# A nanobody against the sulfurtransferase TusB

The target is an archaeal TusB, a small sulfurtransferase. Its site combines strand, loop and helix.

Target sequence: MPKSAFIILKSPQELDPTHTMKRFADSKDASAILLEDGVYQALVDGPSRKLKESAHEVLVSKEDLEARGFGPSDLKAGSAVEYADIVDCIMERTERTITV

Starting nanobody: QVQLQESGGGLVQAGGSLRLSCAASGRTSSLRTMGWFRQAPGKEREFVAAVRLRSGSTYYADSVKGRFTISRDNAKNTVFLQMNSLKPEDTAVYYCAGMDYLNPPDTEEEYDYWGKGTQVTVSS

The two are predicted to dock like this:
């Protein structure tokens, strides 16, 4: 299965992105990228556990996290990263990008 | 296959400074994060500092924040730990570690590559 980056823009109240992620990639081939309201997926226990099971790497926009009043210590999954790390994931480490 | 080699450890008086180096060799193009952990006698290994090799973002344990600085020289595949204002409690074996991903930098289980360690001893 091709290494895939999944861009997640919606909160856990809006969708469970792991259904689509599992359909298109094994967890060892999946990187989750949380942007905008997608950062909330990594702030809540249930959604965070599902993400960790569905992706080997969870990248959370530091900018979007801080804009919503949270910091890296609030994350229950993944790590807070800069734009350059997100670009590296999309352009250098994965073969396709899927917006969920 | 990535090999990590630490250098720069030694004996220093409290209040002094040391600079540790970690040189990476092998398939280094896949490395994304390098960091430092330390283990004092009889204690568990603990996170010290890390740097993301592409963005330059840095992370520090609270116990070293403001005293230690991590930096990188990507051209030489080398990461440095500048340790200032050293205290006897900083005495430990310091390990360089690396991973191919951007998983949490303070979680030792996320690191795939480890150096053999270098002793730092801070005398009073």
């Amino acid at each position: 299965m091709p290494k895939s980056a999944f861009i997640i823009l919606k909160s856990p109240q809006e969708l469970d992105p792991t259904h689509t992620m599992k359909r298109f990639a094994d967890s060892k081939d999946a990187s989750a990228i949380l942007l905008e309201d997608g950062v909330y997926q990594a702030l809540v226990d249930g959604p965070s556990r599902k993400l960790k099971e569905s992706a080997h790497e969870v990248l959370v926009s530091k900018e979007d996290l801080e804009a919503r009043g949270f910091g890296p210590s609030d994350l229950k999954a993944g790590s807070a990263v800069e734009y350059a790390d997100i670009v590296d994931c999309i352009m250098e480490r994965t073969e396709r990008t899927i917006t969920v | 296959q990535v090999q990590l080699q630490e250098s720069g450890g030694g004996l220093v008086q409290a209040g002094g400074s040391l600079r540790l180096s970690c040189a990476a060799s092998g398939r280094t193009s896949s490395l994304r994060t390098m960091g430092w952990f330390r283990q004092a006698p009889g204690k568990e290994r603990e996170f010290v500092a890390a740097v993301r090799l592409r963005s330059g973002s840095t992370y520090y344990a609270d116990s070293v924040k403001g005293r230690f600085t991590i930096s990188r020289d990507n051209a030489k595949n080398t990461v440095f730990l500048q340790m200032n204002s050293l205290k006897p409690e900083d005495t430990a074996v310091y390990y360089c570690a690396g991973m191919d991903y951007l998983n949490p930098p303070d979680t030792e289980e996320e690191y795939d590559y480890w150096g053999k360690g270098t002793q730092v001893t801070v005398s009073s």

The site includes the target's strand residues E57, L59, S79, A80 and V81, loop residues H56, G78 and E82, and helical residues A84, D85, D88, E92 and R93. Numbering is sequential along each chain and follows no antibody scheme.

Structures and outcomes here are all computed predictions, not measurements. Each mutant is made from the incumbent, the best design so far, and compared with it. All edits are in the nanobody.

## The target's strands and D85

Problem: What do S55->Y in CDR2 and L102->R in CDR3 do to the starting design?

Solution: They are predicted to weaken binding greatly, so the start stays. S55 hydrogen-bonds to the target's D85. L102 lies against the target's L59, V81 and D85, with backbone hydrogen bonds to E57 and S79. The mutant has no reliable pose, but tyrosine may be too bulky, or arginine too polar for a partly greasy patch.

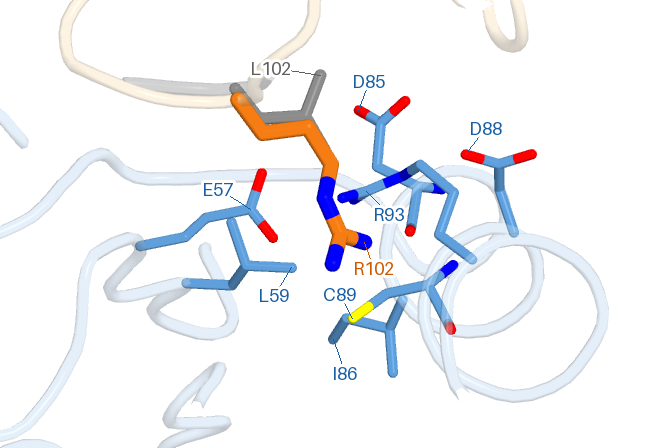
L102->R laid onto the earlier pose near the target's E57, L59 and D85, with the old side chain gray, the new one orange and target residues blue. Dashes in these pictures mark polar contacts in a single prediction; a bond that most other predictions lack is treated as absent in the text.

Problem: How does R32->K in CDR1 fare with S57->Y in CDR2 and L102->A?

Solution: This mutant is predicted to bind far more weakly and is dropped. In the incumbent, R32 forms a salt bridge with the target's D88, while S57 only grazes E82 and D85. The new placement is uncertain. Lysine keeps the charge, but alanine would remove most of leucine's packing surface.

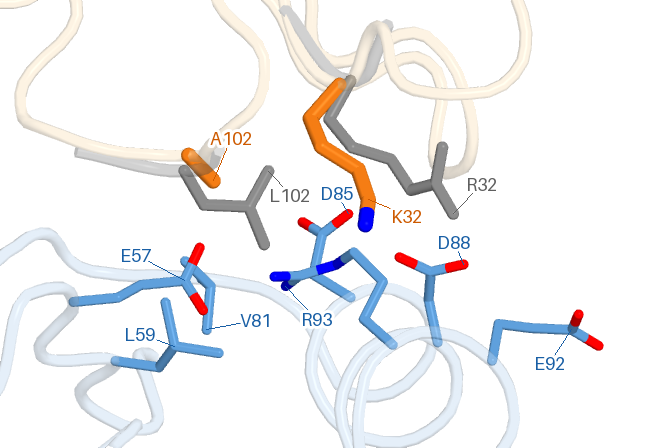
L102->A and R32->K on the earlier pose, with the target's L59, V81 and D88.

Problem: What comes of R52->Y in CDR2 with N103->P in CDR3?

Solution: The pair is predicted to strengthen binding greatly, and both edits enter the incumbent. Y52 keeps arginine's hydrogen bond to the target's S79 and adds packing against S79 and V81. N103's bond to the target's H56 backbone gives way to one between the P103 backbone and S79, and the binder's S55 gains contact with E82. The ring plausibly covers the strand better while proline stiffens the loop, though their shares cannot be separated.

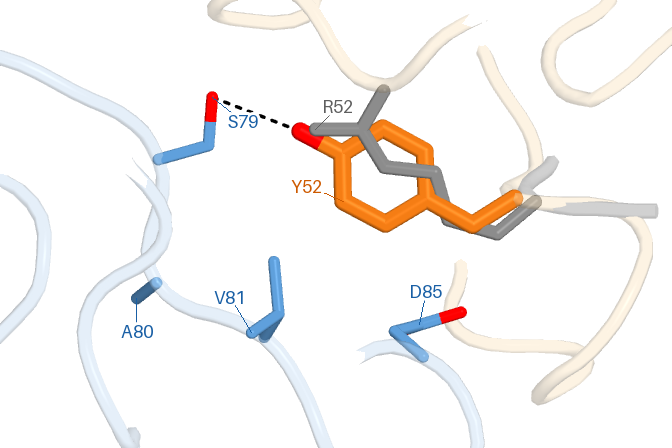
R52->Y beside the target's S79, A80, V81 and D85.

## The target's helix and the loops facing it

Problem: What follows from T33->V in CDR1 and D106->P in CDR3?

Solution: A large destabilization of the complex is predicted, and neither edit stays. Neither original residue steadily touches the target, so direct contacts do not explain it. The mutant lacks a dependable pose, perhaps because the loops change shape.

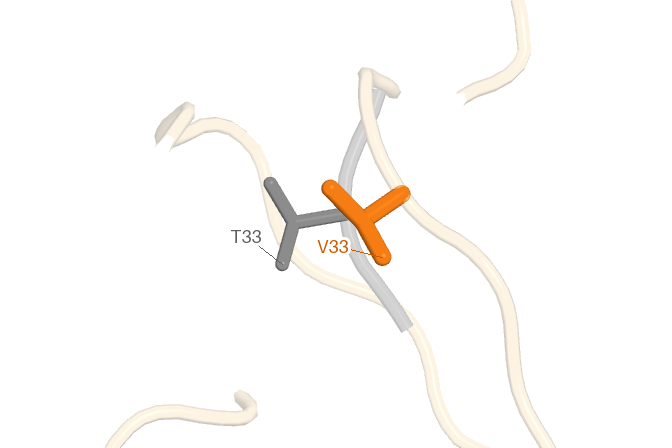
T33->V, with no target residue close enough to draw.

Problem: How does the complex respond to R54->I in CDR2 and M99->Q in CDR3?

Solution: They are predicted to stabilize it, and both are carried forward. R54 had a salt bridge to the target's D88. Isoleucine gives that up but rests against both A84 and D88, suggesting that a compact nonpolar group suits this helix surface. Position 99 has no steady contact before or after, though an indirect contribution is possible.

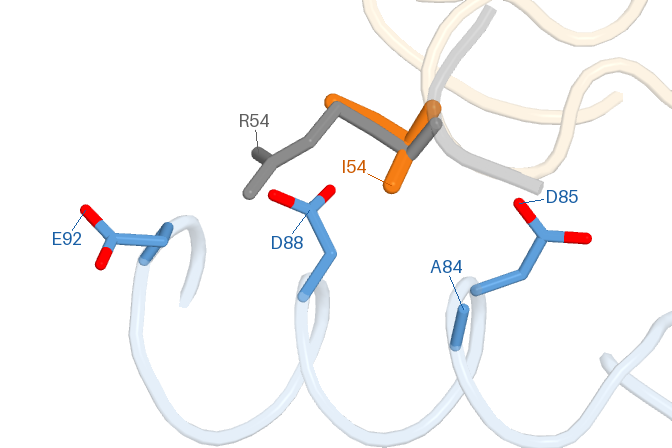
R54->I near the target's A84, D85, D88 and E92.

Problem: What about R32->A, Y59->R in CDR2 and Y101->R in CDR3?

Solution: Predicted binding weakens sharply, and the incumbent stands. A32 loses the salt bridge to the target's D88 and the packing against D88 and R93. R59 loses tyrosine's hydrogen bond to the target's A80 backbone. The binder's Y52 also leaves S79, and S55 loses its backbone bond to D85. R101 keeps contact with the target's H56 and E57 and adds a bond to the H56 backbone, evidently too little to compensate.

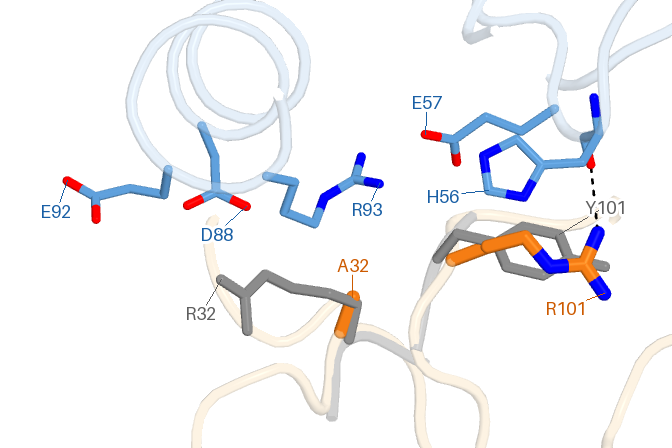
Y101->R and R32->A with the target's H56, E57, D88 and R93.

## Around the target's S79 and H56

Problem: Where do Y52->K, S57->T and Y101->F lead?

Solution: They are predicted to destabilize the complex severely and are discarded. Y52 both bonded to the target's S79 and covered V81, whereas K52 only brushes S79 and D85. T57 and F101 keep their predecessors' contacts, and the binder's P104 gains one with G78. Losing the ring's contacts at 52 is the likeliest cause.

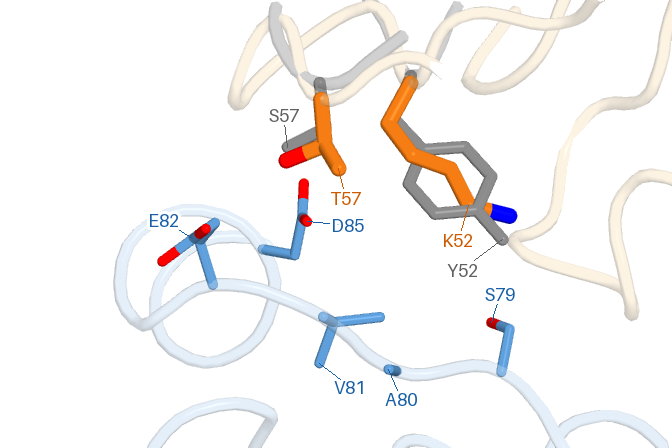
Y52->K and S57->T near the target's S79, V81, E82 and D85.

Problem: What happens with R32->Q, Y52->H and L102->Q?

Solution: Much weaker binding is predicted, so none is kept. With no trustworthy pose, any explanation is inference. Q32 cannot form a salt bridge with the target's D88, H52 offers a smaller ring to V81, and Q102 would bring a polar amide to L59.

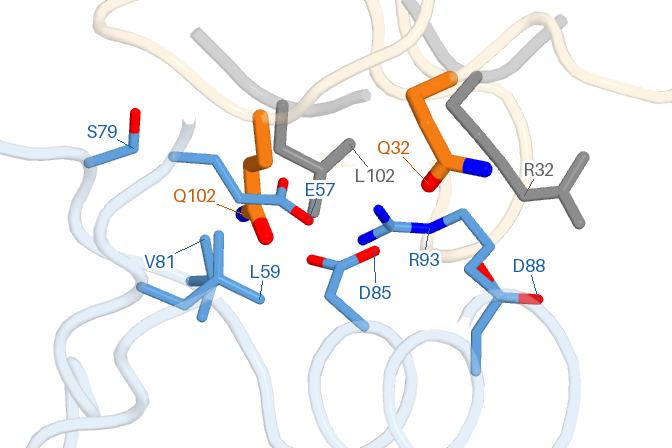
L102->Q and R32->Q on the earlier pose, near the target's L59, D85 and D88.

Problem: How do R32->T, Y101->S and P103->V work together?

Solution: The complex is predicted to be far less stable, leaving the incumbent in place. No convincing pose emerges. Threonine lacks the charge that paired with the target's D88, serine lacks the ring that lay against H56 and E57, and valine may loosen the backbone that bonded to S79.

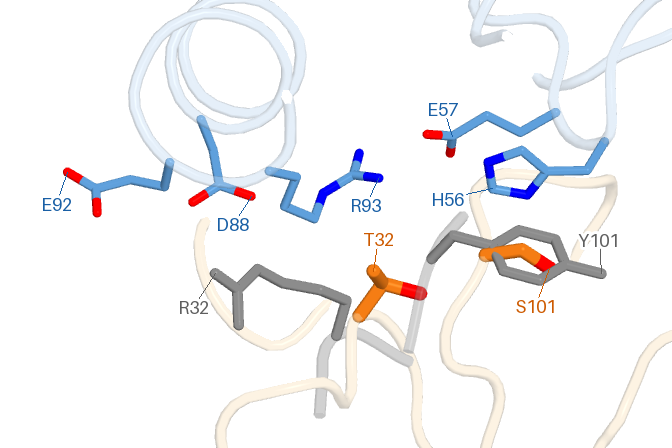
R32->T and Y101->S on the earlier pose, with the target's H56, E57, D88 and R93.

Problem: What is the effect of S55->T with D100->Y and P103->A in CDR3?

Solution: These edits are predicted to weaken binding substantially and are set aside. S55 bonded to the target's D85 through both side chain and backbone, P103 bonded to S79, and D100 only skimmed R93. The mutant's position is unresolved. Crowding beside D85, lost negative charge near R93 or a more flexible CDR3 could each matter.

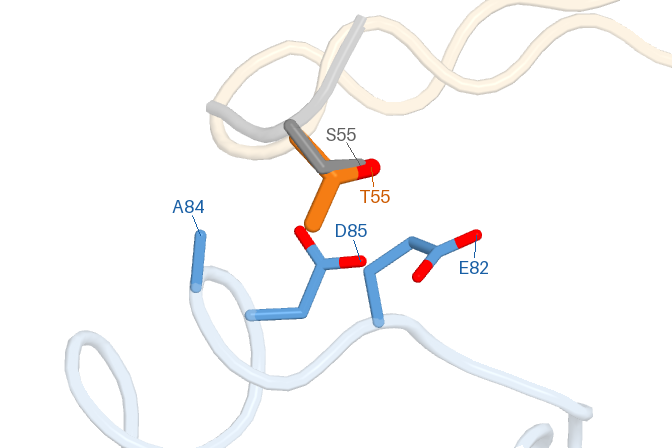
S55->T on the earlier pose, beside the target's E82, A84 and D85.

## The target's D88 and the neighboring strand

Problem: What does R32->Y do alongside Y101->F?

Solution: The mutant is predicted to bind much more weakly and is not retained. Y32 still touches the target's R93, but a neutral hydrogen bond replaces the salt bridge to D88. F101 lies against the target's H56 and E57 as tyrosine did. This points to the charge at 32, without ruling out the missing hydroxyl at 101.

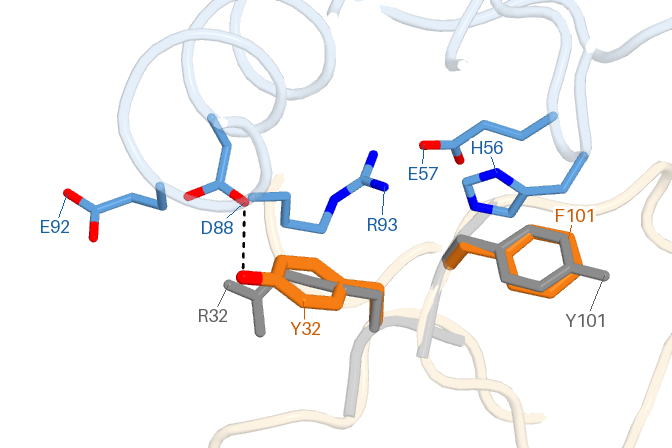
R32->Y and Y101->F with the target's H56, E57, D88 and R93.

Problem: What if I54->R and P103->N restore two starting residues?

Solution: The reversal is predicted to destabilize the complex greatly, so I54 and P103 remain. R54 gives up the packing on the target's A84 and D88 without recovering its salt bridge, and N103 loses the backbone bond to S79. The binder's L102 gains contact with V81, but Y52 loses packing on S79 and S55 its backbone bond to D85. The interface appears to loosen beyond the edited positions.

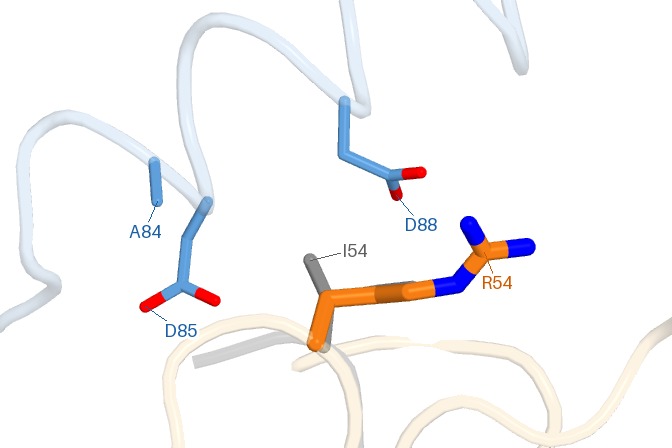
I54->R near the target's A84, D85 and D88.

Problem: And if P103->N is paired with Y52->R?

Solution: Binding is predicted to weaken markedly, and the incumbent holds. R52 bonds to the target's S79 but lacks the ring's packing on S79 and V81. N103 trades the S79 bond for one to the H56 backbone. Although the binder's L102 gains contact with V81, the result supports the value of Y52 and P103 as a pair.

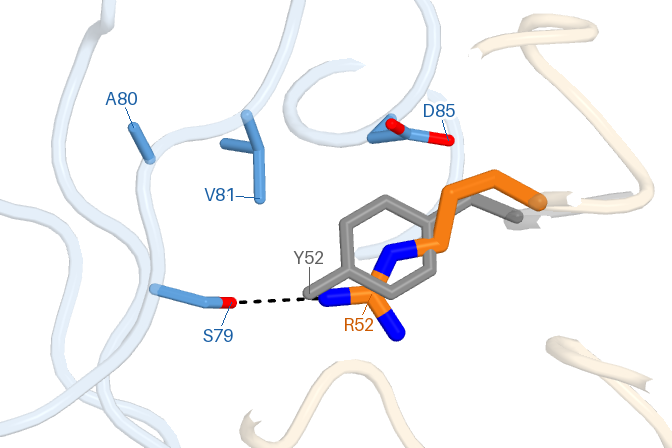
Y52->R beside the target's S79, A80, V81 and D85.

Problem: How do R32->K, Y52->F and S57->H compare with the incumbent?

Solution: They are predicted to weaken binding and are left behind. K32 preserves the salt bridge to the target's D88. H57 reaches the target's K62 and bonds to E82, while the binder's L102 and P104 gain contacts with V81 and G78. F52 packs against the target's S79, V81 and D85 but has no hydroxyl to bond with S79, and P103's bond to S79 also disappears. Those two bonds may outweigh the added contacts.

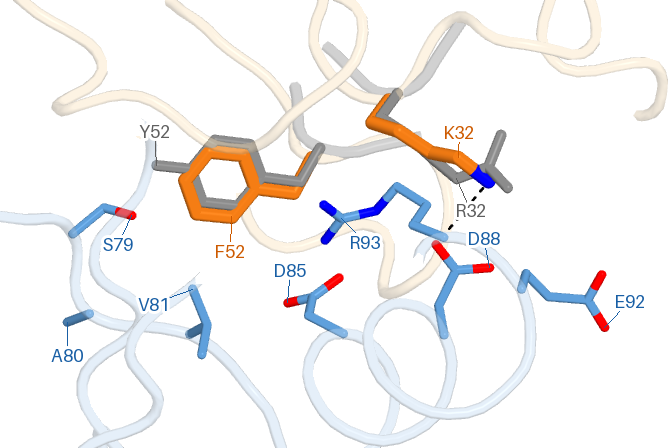
Y52->F and R32->K with the target's S79, V81, D85 and D88.

## The target's H56, E57 and L59

Problem: What results from S29->R in CDR1, Y59->T and Y101->H?

Solution: This mutant is predicted to bind more tightly and becomes the incumbent with all three edits. H101 keeps tyrosine's contacts with the target's H56 and E57, and position 29 still has no steady contact. T59 forfeits the bond to the target's A80 backbone. The binder's L102 gains packing on V81, while Y52 loses packing on S79. These contacts do not clearly explain the gain.

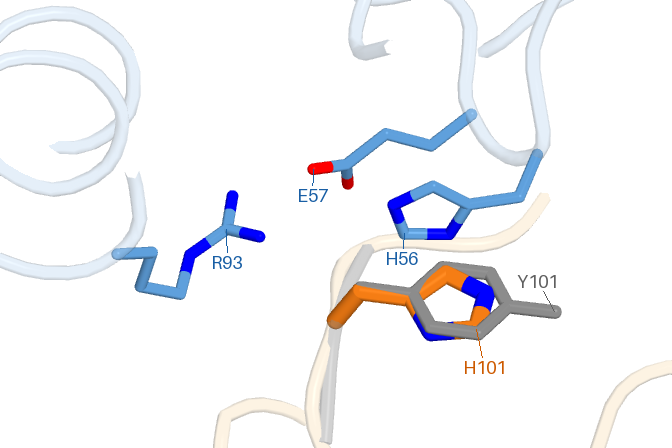
Y101->H near the target's H56, E57 and R93.

Problem: What becomes of the complex with R32->K, Y52->L and L102->M?

Solution: It is predicted to be strongly destabilized, and the edits are rejected. No pose can be assigned with confidence. Lysine managed the D88 salt bridge in an earlier mutant, which directs suspicion elsewhere. L52 has no hydroxyl for the target's S79, and flexible methionine may fit L59 and V81 less well than branched leucine.

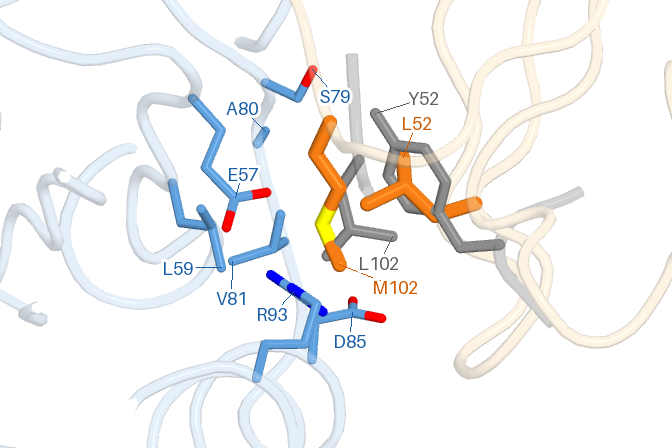
L102->M and Y52->L on the earlier pose, near the target's L59, S79 and V81.

Problem: What do S57->N, H101->R and P103->V bring?

Solution: Weaker binding is predicted, so the incumbent is unchanged. N57 packs against the target's E82, which serine only grazed. R101 keeps the H56 and E57 contacts and adds a bond to the H56 backbone. V103 retains the backbone bond to the target's S79, but the binder's L102 loses its own, suggesting a small, costly shift in CDR3.

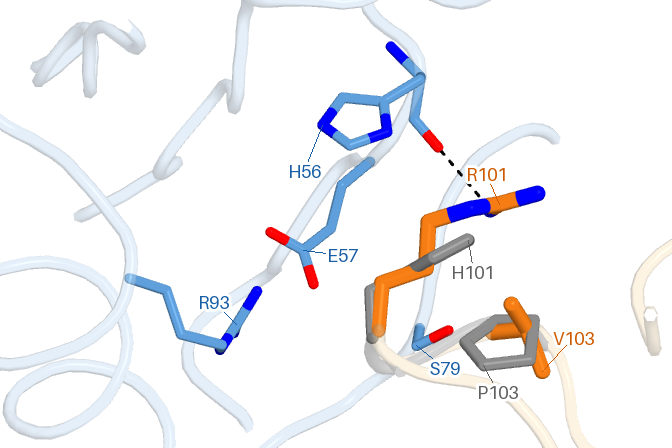
H101->R and P103->V with the target's H56, E57, S79 and R93.

## The whole interface

The best design carries S29->R, R52->Y, R54->I, Y59->T, M99->Q, Y101->H and N103->P. It is predicted to bind far more tightly than the start, with a confidently modelled interface.

Final nanobody: QVQLQESGGGLVQAGGSLRLSCAASGRTRSLRTMGWFRQAPGKEREFVAAVYLISGSTTYADSVKGRFTISRDNAKNTVFLQMNSLKPEDTAVYYCAGQDHLPPPDTEEEYDYWGKGTQVTVSS

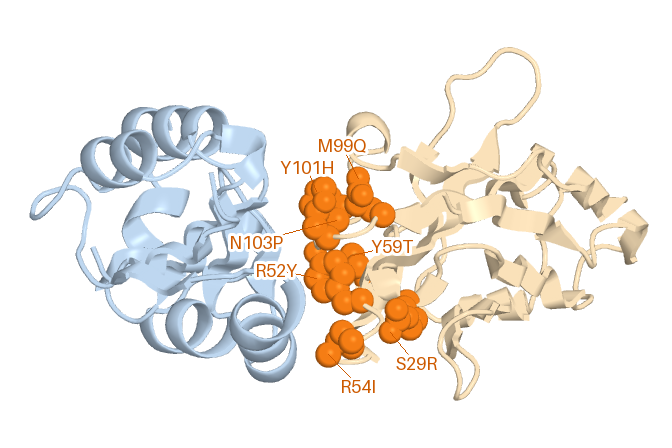
The final complex, with the target pale blue, the binder pale orange and side chains that differ from the start as orange spheres.

Every mutant combines edits, so the preferences at single positions are inferences. Along the target's strands, the predictions favor tyrosine at binder position 52, with a hydroxyl for S79 and a ring for V81. They favor leucine at 102 against the target's L59, V81 and D85, and proline at 103, with this CDR3 backbone bonding to E57 and S79. A ring at 101, histidine in the best design, rests against the target's H56 and E57.

On the target's helix, they favor arginine at binder position 32 to pair with D88 despite the nearby R93, nonpolar isoleucine at 54 against A84, and a small serine at 55 to bond with D85.

They argue against replacing the binder's L102 or Y52, removing the charge at 32, enlarging S55, or making the combined change at 33 and 106. Extra contacts at the rim, from positions 57 or 101, do not appear to repay lost hydrogen bonds to the target's S79.